Biochemist: The starting design is a 64-residue minibinder against a protein kinase domain-containing protein from Caenorhabditis.

Target: MTMMAGSGIPYWYPYINYMSLGPYLGKNPIRCYTEGTLINRRYRVESRLGYGSYATVFKVCDSFDNDAIYAAKVARKIDDNNGYFGKEVGVLEKCVGLVHWPQMKTHFETPSYRIIILSLEGESMSAVLGRKPNKFFTNQNCLRISYALTTALHSLHRIGYVHRDLHHDNVMLKKVGEELVVRVIDLGQSTPSHPRQKCDFHAYSTSYHVLIGKEYCERDDLVSSIYLIADVAGAQIFDTEKYSLIDAKKRFHESPSSFFSGEEKWMSQLISIFDKMDCDQKNSDMAPIWTIYKHAIPEVSPTSPIQFKEVCCGVVMVD

Starting binder: MRERIERAIRLIFKLLREFRDSKYIKIYLRLKNFRFNAFKRDGKFFLHIKDEEENEEELYEIEV

Folding the sequences together gives this model.
Amino acid sequence: MTMMAGSGIPYWYPYINYMSLGPYLGKNPIRCYTEGTLINRRYRVESRLGYGSYATVFKVCDSFDNDAIYAAKVARKIDDNNGYFGKEVGVLEKCVGLVHWPQMKTHFETPSYRIIILSLEGESMSAVLGRKPNKFFTNQNCLRISYALTTALHSLHRIGYVHRDLHHDNVMLKKVGEELVVRVIDLGQSTPSHPRQKCDFHAYSTSYHVLIGKEYCERDDLVSSIYLIADVAGAQIFDTEKYSLIDAKKRFHESPSSFFSGEEKWMSQLISIFDKMDCDQKNSDMAPIWTIYKHAIPEVSPTSPIQFKEVCCGVVMVD
Amino acid sequence: MRERIERAIRLIFKLLREFRDSKYIKIYLRLKNFRFNAFKRDGKFFLHIKDEEENEEELYEIEV
Repeated sequence: MTMMAGSGIPYWYPYINYMSLGPYLGKNPIRCYTEGTLINRRYRVESRLGYGSYATVFKVCDSFDNDAIYAAKVARKIDDNNGYFGKEVGVLEKCVGLVHWPQMKTHFETPSYRIIILSLEGESMSAVLGRKPNKFFTNQNCLRISYALTTALHSLHRIGYVHRDLHHDNVMLKKVGEELVVRVIDLGQSTPSHPRQKCDFHAYSTSYHVLIGKEYCERDDLVSSIYLIADVAGAQIFDTEKYSLIDAKKRFHESPSSFFSGEEKWMSQLISIFDKMDCDQKNSDMAPIWTIYKHAIPEVSPTSPIQFKEVCCGVVMVD
Repeated sequence: MRERIERAIRLIFKLLREFRDSKYIKIYLRLKNFRFNAFKRDGKFFLHIKDEEENEEELYEIEV
């Protein structure tokens, strides 16, 4: 059963005073790019992968290169009032060769649009979780994914950037050979880590430190990653029925060990270390963090392969 | 399930009000096979709901 179409939502949610915009494709501002259309007379649109605050993402094939498959991130020039395209291009240029980050093939403009052609990164954690009977990953896979995500963020931090927008749709699981590799996407909110700035962007994943007014630093990406991993592990760390989000986060940071039990306590150990990171230091010592990961689950290496089964081409079931 | 979806939507509106003074807002929530994405675009608020199991989605313009 679906809740889609306006009839499903309006009759049981009295606060929505709205009009339905219909299926996502029908309200896509990039209407000229439908299946079969050529972007820049070269990249044939296969399907739409996503829609965001400034851009739409398509799966495309390169008609000049044996139909090689890419993602095309397309923004209307009129929608790019805050320079998101230029910021993302700049970060992507520095991500060349980094294992966990998208690889930019090229970027260009047409009269109305700005386009980035990127490696295709598989499926989001949201998509994978959405088809599971249990909507969470095992503790062992959460450890593996968390380690890979921390490694990815560390590599971004080392080139001088922070991500700022971690969530289920921005962490991808890509099949490479027989293994799943974690990829992190959407650098549209990414900024240089210096000079430090207060963040005018707020999300559910925003660290407690930023919510109380501290400047964004590398710690805050790492804190956000644990909020995300705790959620996909099935842990209930924010009681937003009883508390505001900021108060729920305050309670979590004051006593993180009380929110995890048994095999999951490694997450509380990580939050405790992240909270102590000195945002005034240029290079944070990651050794304590790697040590926590190494010893988190006896006889399980955080670098061991993510456990999954491929159920059909490109569709995986992850433990 | 309808009760859980209603609670998720209530939480989204609560968070939008908590963040109302922020220049940019993005709220992603996951509930079982459902994804919720609330955001600003062109000074207006939107709620995107996707059912990952049925691969169905809807985008609503909302008032906060």

How does it sit?

Structural biologist: All structures and binding effects here are computed predictions, not experimental measurements. The binder has one helix and four strands. Its helical Leu15 and Phe19 cover a largely nonpolar target patch around Tyr204, Leu211 and Leu245. Its first strand pairs with the target's backbone at Asp200 and His202, while its Lys26, Arg30 and Arg35 form salt bridges with target Asp165, Asp231 and Asp169, respectively.

Biochemist: What does the binder substitution Arg35Lys do?

Structural biologist: It is predicted to be harmless, but no improvement. On the second strand, lysine preserves the salt bridge to target Asp169, so either positive side chain seems to serve. Only improvements are carried forward, so the starting design remains the current lead.

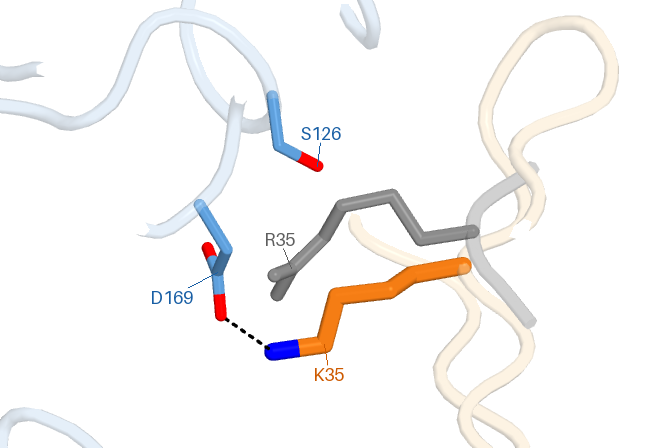
Arg35Lys, with the old side chain in gray, the new one in orange, and target Ser126 and Asp169 in blue. The close-ups each come from a single predicted structure, whose polar contacts are dashed; the discussion ignores those that don't recur across predictions.

Biochemist: How about Phe46Val, Asp51Ile and Glu52Phe together?

Structural biologist: This mutant is predicted to weaken binding. The binder's third-strand Phe46 and Asp51 had no consistent target partners, while its loop residue Glu52 lay against target Ser126 and Gly130. The mutant cannot be placed reliably, and no single substitution can be blamed.

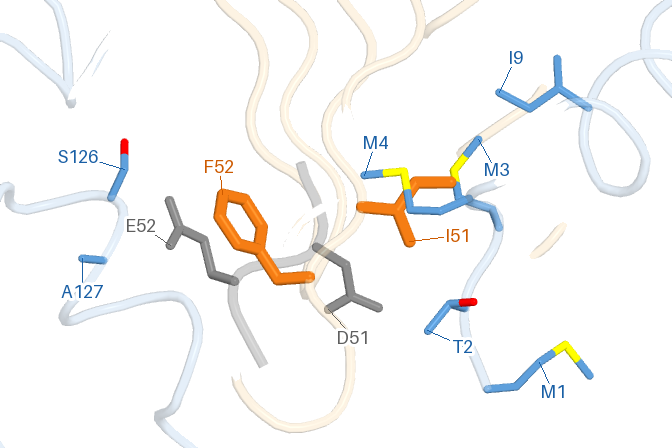
Glu52Phe and Asp51Ile overlaid on the earlier pose, with target residues including Met1, Ser126 and Ala127.

Biochemist: And Ile5Met, Glu18Phe and Asp42Lys?

Structural biologist: The predicted effect is neutral. On the binder's helix, position 5 trades target Trp12 for Tyr15, and Phe18 meets target Ile246. Its loop residue Lys42 turns a like-charge encounter with target Asp79 into a salt bridge. That looks favorable, yet the combination gains nothing.

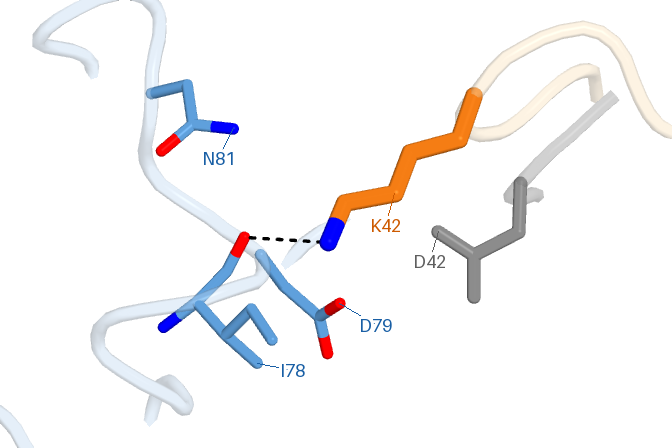
Asp42Lys with target Ile78, Asp79 and Asn81.

Biochemist: What happens with Leu11Asn, Ser22Leu and Arg35Gln?

Structural biologist: The mutant is less likely to bind, by the model, and its placement is uncertain. Binder Leu11 rested against target Thr240, Ser22 hydrogen-bonded to target His202, and Arg35 paired with target Asp169. Losing a nonpolar side chain, a hydroxyl or a charge could each contribute.

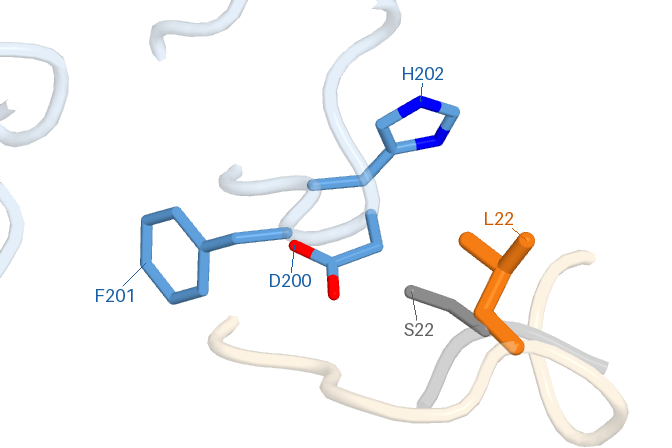
Ser22Leu with target Asp200, Phe201 and His202.

Biochemist: What about Asn33Asp?

Structural biologist: Predicted binding is about the same. This binder loop residue only grazed target Gly130 and Lys135, and aspartate finds no lasting partner. Binder Arg30 loses hydrogen bonds to the target's backbone, apparently at little cost.

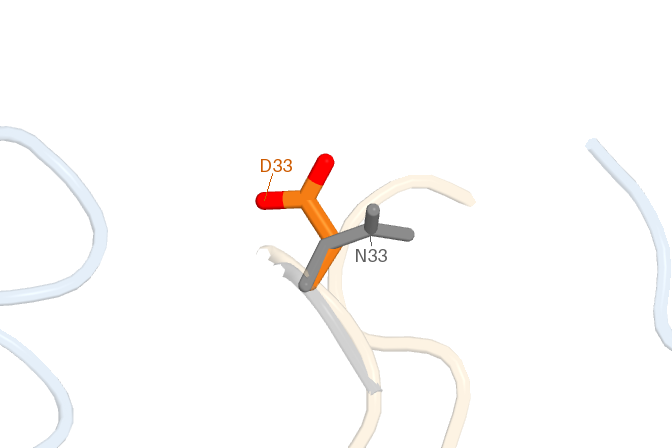
Asn33Asp, with the old binder overlaid on the new pose.

Biochemist: And Glu61Asp, on the fourth strand?

Structural biologist: It is predicted to be harmless. Glutamate brushed target Tyr18, whereas the shorter aspartate lies against target Leu25. The charge is preserved, and the new contact brings no evident advantage.

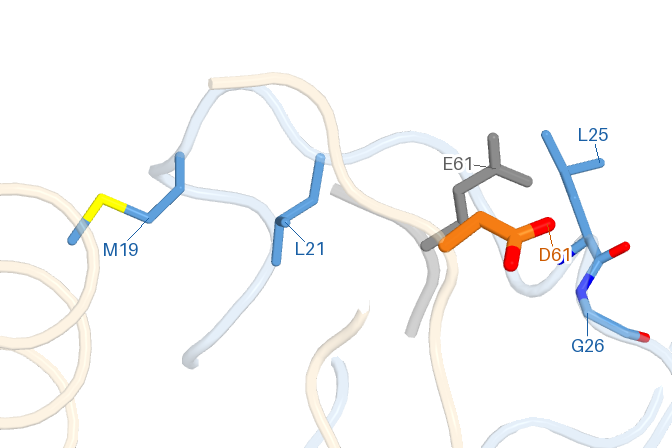
Glu61Asp with target Met19, Leu21, Leu25 and Gly26.

Biochemist: How does Leu15Lys fare?

Structural biologist: The predicted effect is negative. Leucine nestled against target Tyr204 and Leu245, and with lysine no dependable binding arrangement emerges. Burying a charge against those side chains is probably costly.

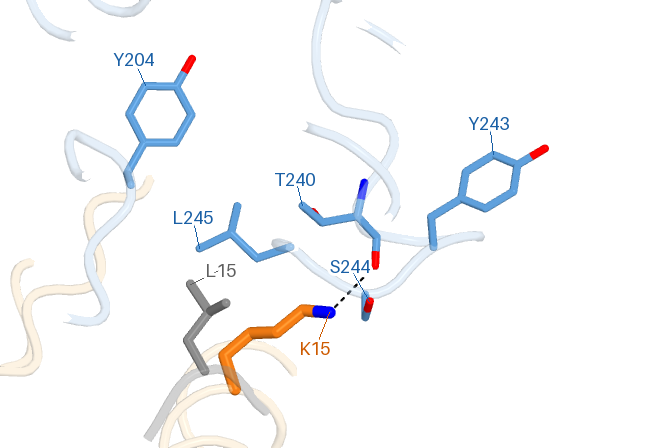
Leu15Lys with target residues including Tyr204, Thr240 and Leu245.

Biochemist: What does Asp51His do?

Structural biologist: The modelled interface neither improves nor deteriorates. Neither side chain engages the target consistently from this third-strand position, which may explain the indifference.

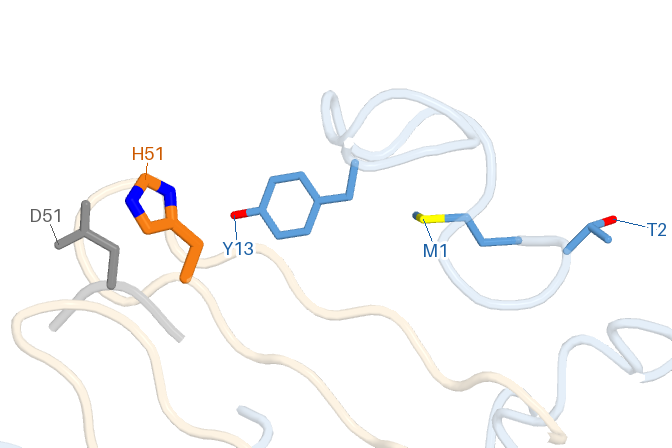
Asp51His with target Met1, Thr2 and Tyr13.

Biochemist: And Arg2Glu, Ile49Tyr and Glu57Val?

Structural biologist: Their predicted effect is neutral. Binder Glu2 only skims the target. Position 49, previously unengaged, now reaches target Met4 and Trp12, and binder Val57 makes a backbone hydrogen bond to target Tyr51. Added contacts need not add predicted affinity, and the starting design is still the current lead.

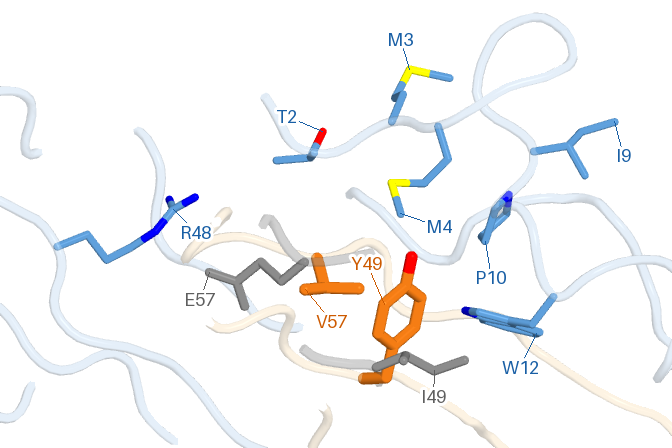
Ile49Tyr and Glu57Val with target residues including Met4, Trp12 and Arg48.

Biochemist: What about Tyr24Glu, on the binder's first strand?

Structural biologist: It is predicted to strengthen binding greatly, and this mutant becomes the current lead. Tyrosine hydrogen-bonded to target Asn82. Glutamate instead bonds to target Tyr84 and Gln189, while preserving the contact with target Phe201 and the backbone pairing. Its carboxylate probably suits these hydrogen-bond donors better than the bulky ring did.

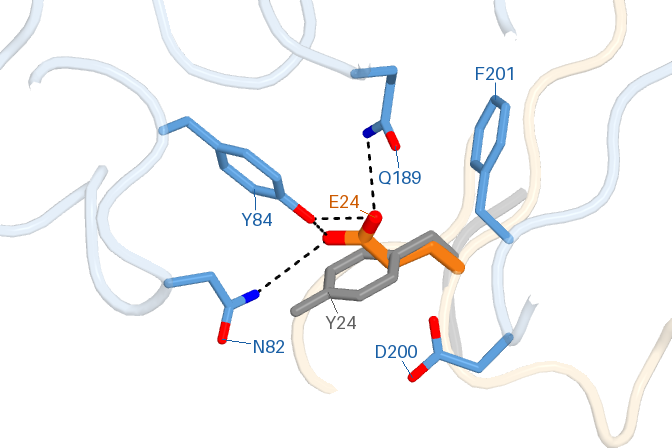
Tyr24Glu with target Asn82, Tyr84, Gln189, Asp200 and Phe201.

Biochemist: How do Leu15Glu, Glu56Leu and Leu59Lys affect that design?

Structural biologist: They are predicted to be very harmful, leaving no trustworthy pose. On the fourth strand, binder Glu56 touched target Trp12, and binder Leu59 lay against target Tyr24 and Tyr51. Charges replace interface leucines at 15 and 59, echoing Leu15Lys, though the individual effects cannot be separated.

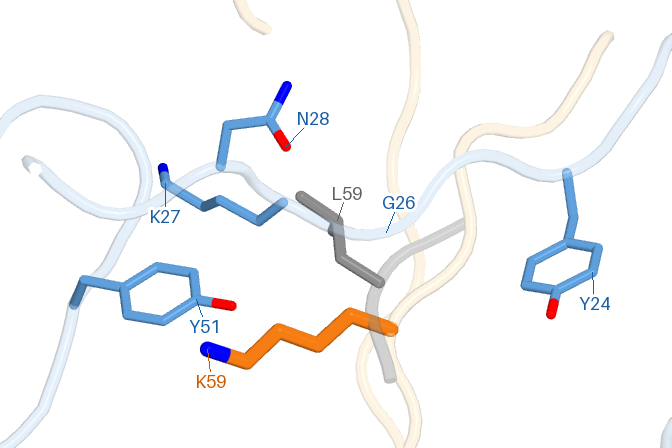
Leu59Lys with target residues including Tyr24, Lys27 and Tyr51.

Biochemist: And Phe19Arg?

Structural biologist: The modelled interface deteriorates sharply. Arginine hydrogen-bonds to target His202 but gives up the ring's contacts with target Leu211 and Leu245. Binder Lys14 also loses its hydrogen bonds to the backbone of target Thr240 and Tyr243, suggesting that a charge here unsettles the helix's seating.

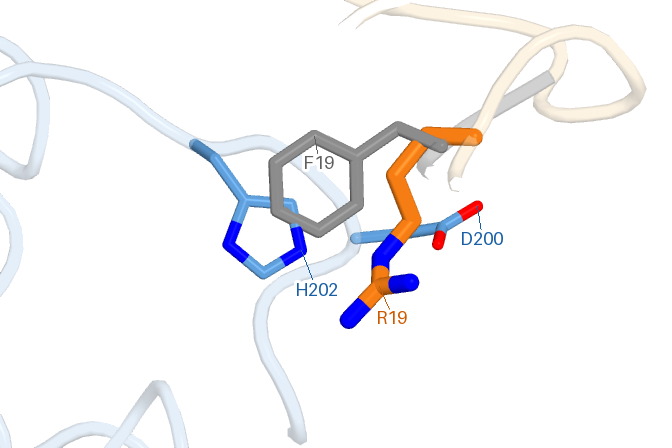
Phe19Arg with target Asp200 and His202, the old binder overlaid on the new pose.

Biochemist: What does Glu18Met do?

Structural biologist: It is predicted to weaken binding. From the helix, glutamate hydrogen-bonded to the backbone of target Leu245 and Ile246. Methionine holds no stable contact, and binder Lys14 again loses its bonds. The carboxylate seems to help anchor the current lead, although phenylalanine here was tolerated in an earlier combination.

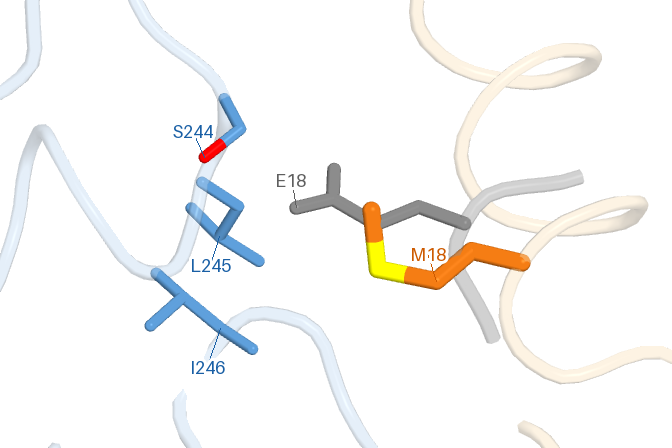
Glu18Met with target Ser244, Leu245 and Ile246.

Biochemist: How about Glu6Asn, Glu61Tyr and Glu63Lys?

Structural biologist: Together they are predicted to be harmless, and they are not retained. Binder position 6 stays at the margin near target Tyr15. Binder Tyr61 adds contact with target Tyr24, while position 63 loses backbone pairing with target Met19, so the changes may offset each other.

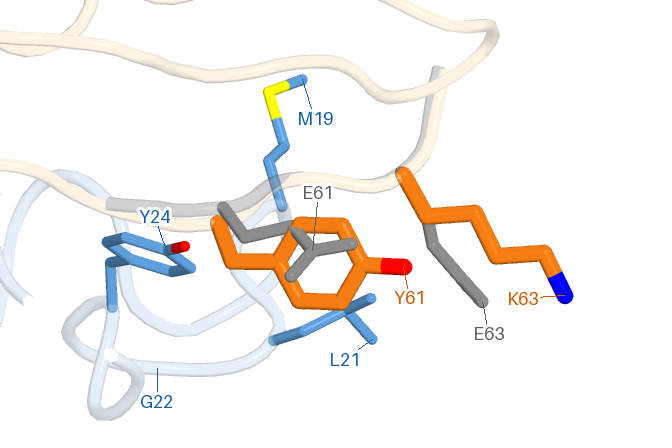
Glu61Tyr and Glu63Lys with target Met19, Leu21, Gly22 and Tyr24.

Biochemist: And Phe19Leu?

Structural biologist: The predicted effect is positive, so it joins Tyr24Glu in the current lead. Leucine stays against target His202 but no longer reaches target Leu211 or Leu245, so the contacts do not explain the gain. Taken with Phe19Arg, it suggests that this site prefers a nonpolar side chain but needs no ring.

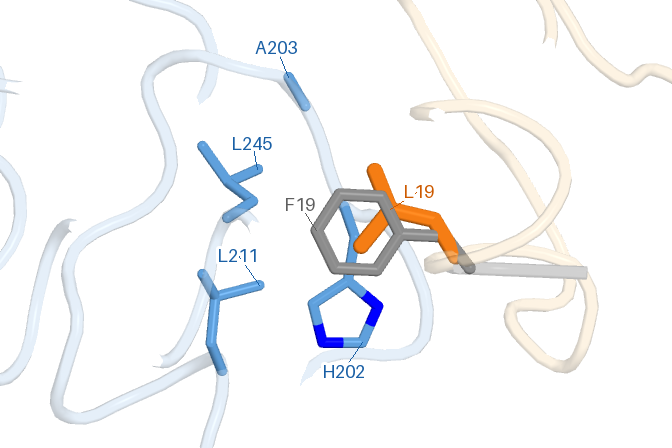
Phe19Leu with target His202, Ala203, Leu211 and Leu245.

Biochemist: What about Tyr28Gly, Asn33Gln and Glu52Phe?

Structural biologist: This mutant is more likely to bind, by the model, and all three substitutions are kept. Binder position 28, on the first strand, gives up its contact with target His167, and binder Gln33 only brushes target Gly130 and Lys135. Position 52, unengaged in the previous lead, now lays a ring against target Ser126, Ala127 and Gly130. Those small helical residues plausibly offer a flat resting surface. However, Glu52Phe also appeared in a mutant predicted to be harmful, so the credit belongs to the combination.

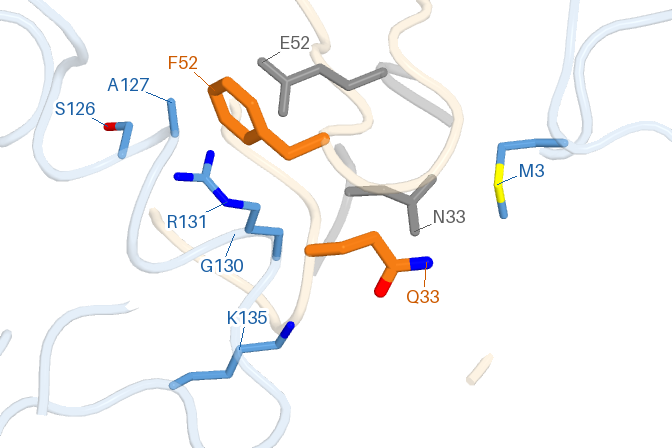
Glu52Phe and Asn33Gln with target residues including Ser126, Ala127, Gly130 and Lys135.

Biochemist: Which design is best overall?

Structural biologist: The one carrying Phe19Leu, Tyr24Glu, Tyr28Gly, Asn33Gln and Glu52Phe. Its interface is modelled with confidence, and it is predicted to bind far better than the start.

Final binder: MRERIERAIRLIFKLLRELRDSKEIKIGLRLKQFRFNAFKRDGKFFLHIKDFEENEEELYEIEV

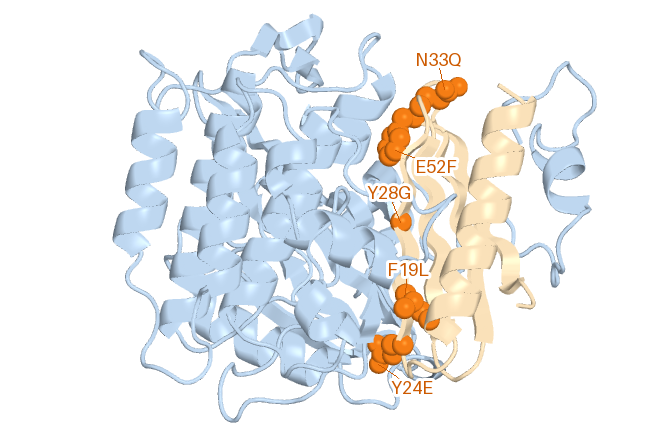
The final complex, with the target pale blue, the binder pale orange, and side chains that differ from the start as orange spheres.

Biochemist: So what does this target want from a binder?

Structural biologist: The predictions favor a first strand paired with the target's backbone from Asp200 to Tyr204, with glutamate at binder position 24 reaching target Tyr84 and Gln189. Positive side chains at binder positions 26, 30 and 35 meet the target's aspartates, while the fourth strand pairs with its loop from Ser20 to Leu25.

On the binder's helix, they favor leucines at 15 and 19, with Lys14 and Glu18 hydrogen-bonding to the target's backbone. Binder Phe52 is favored in company with Gly28 and Gln33. They argue against charges at binder positions 15 and 19, methionine at 18, and altering the contacts at 11, 22 and 35 together.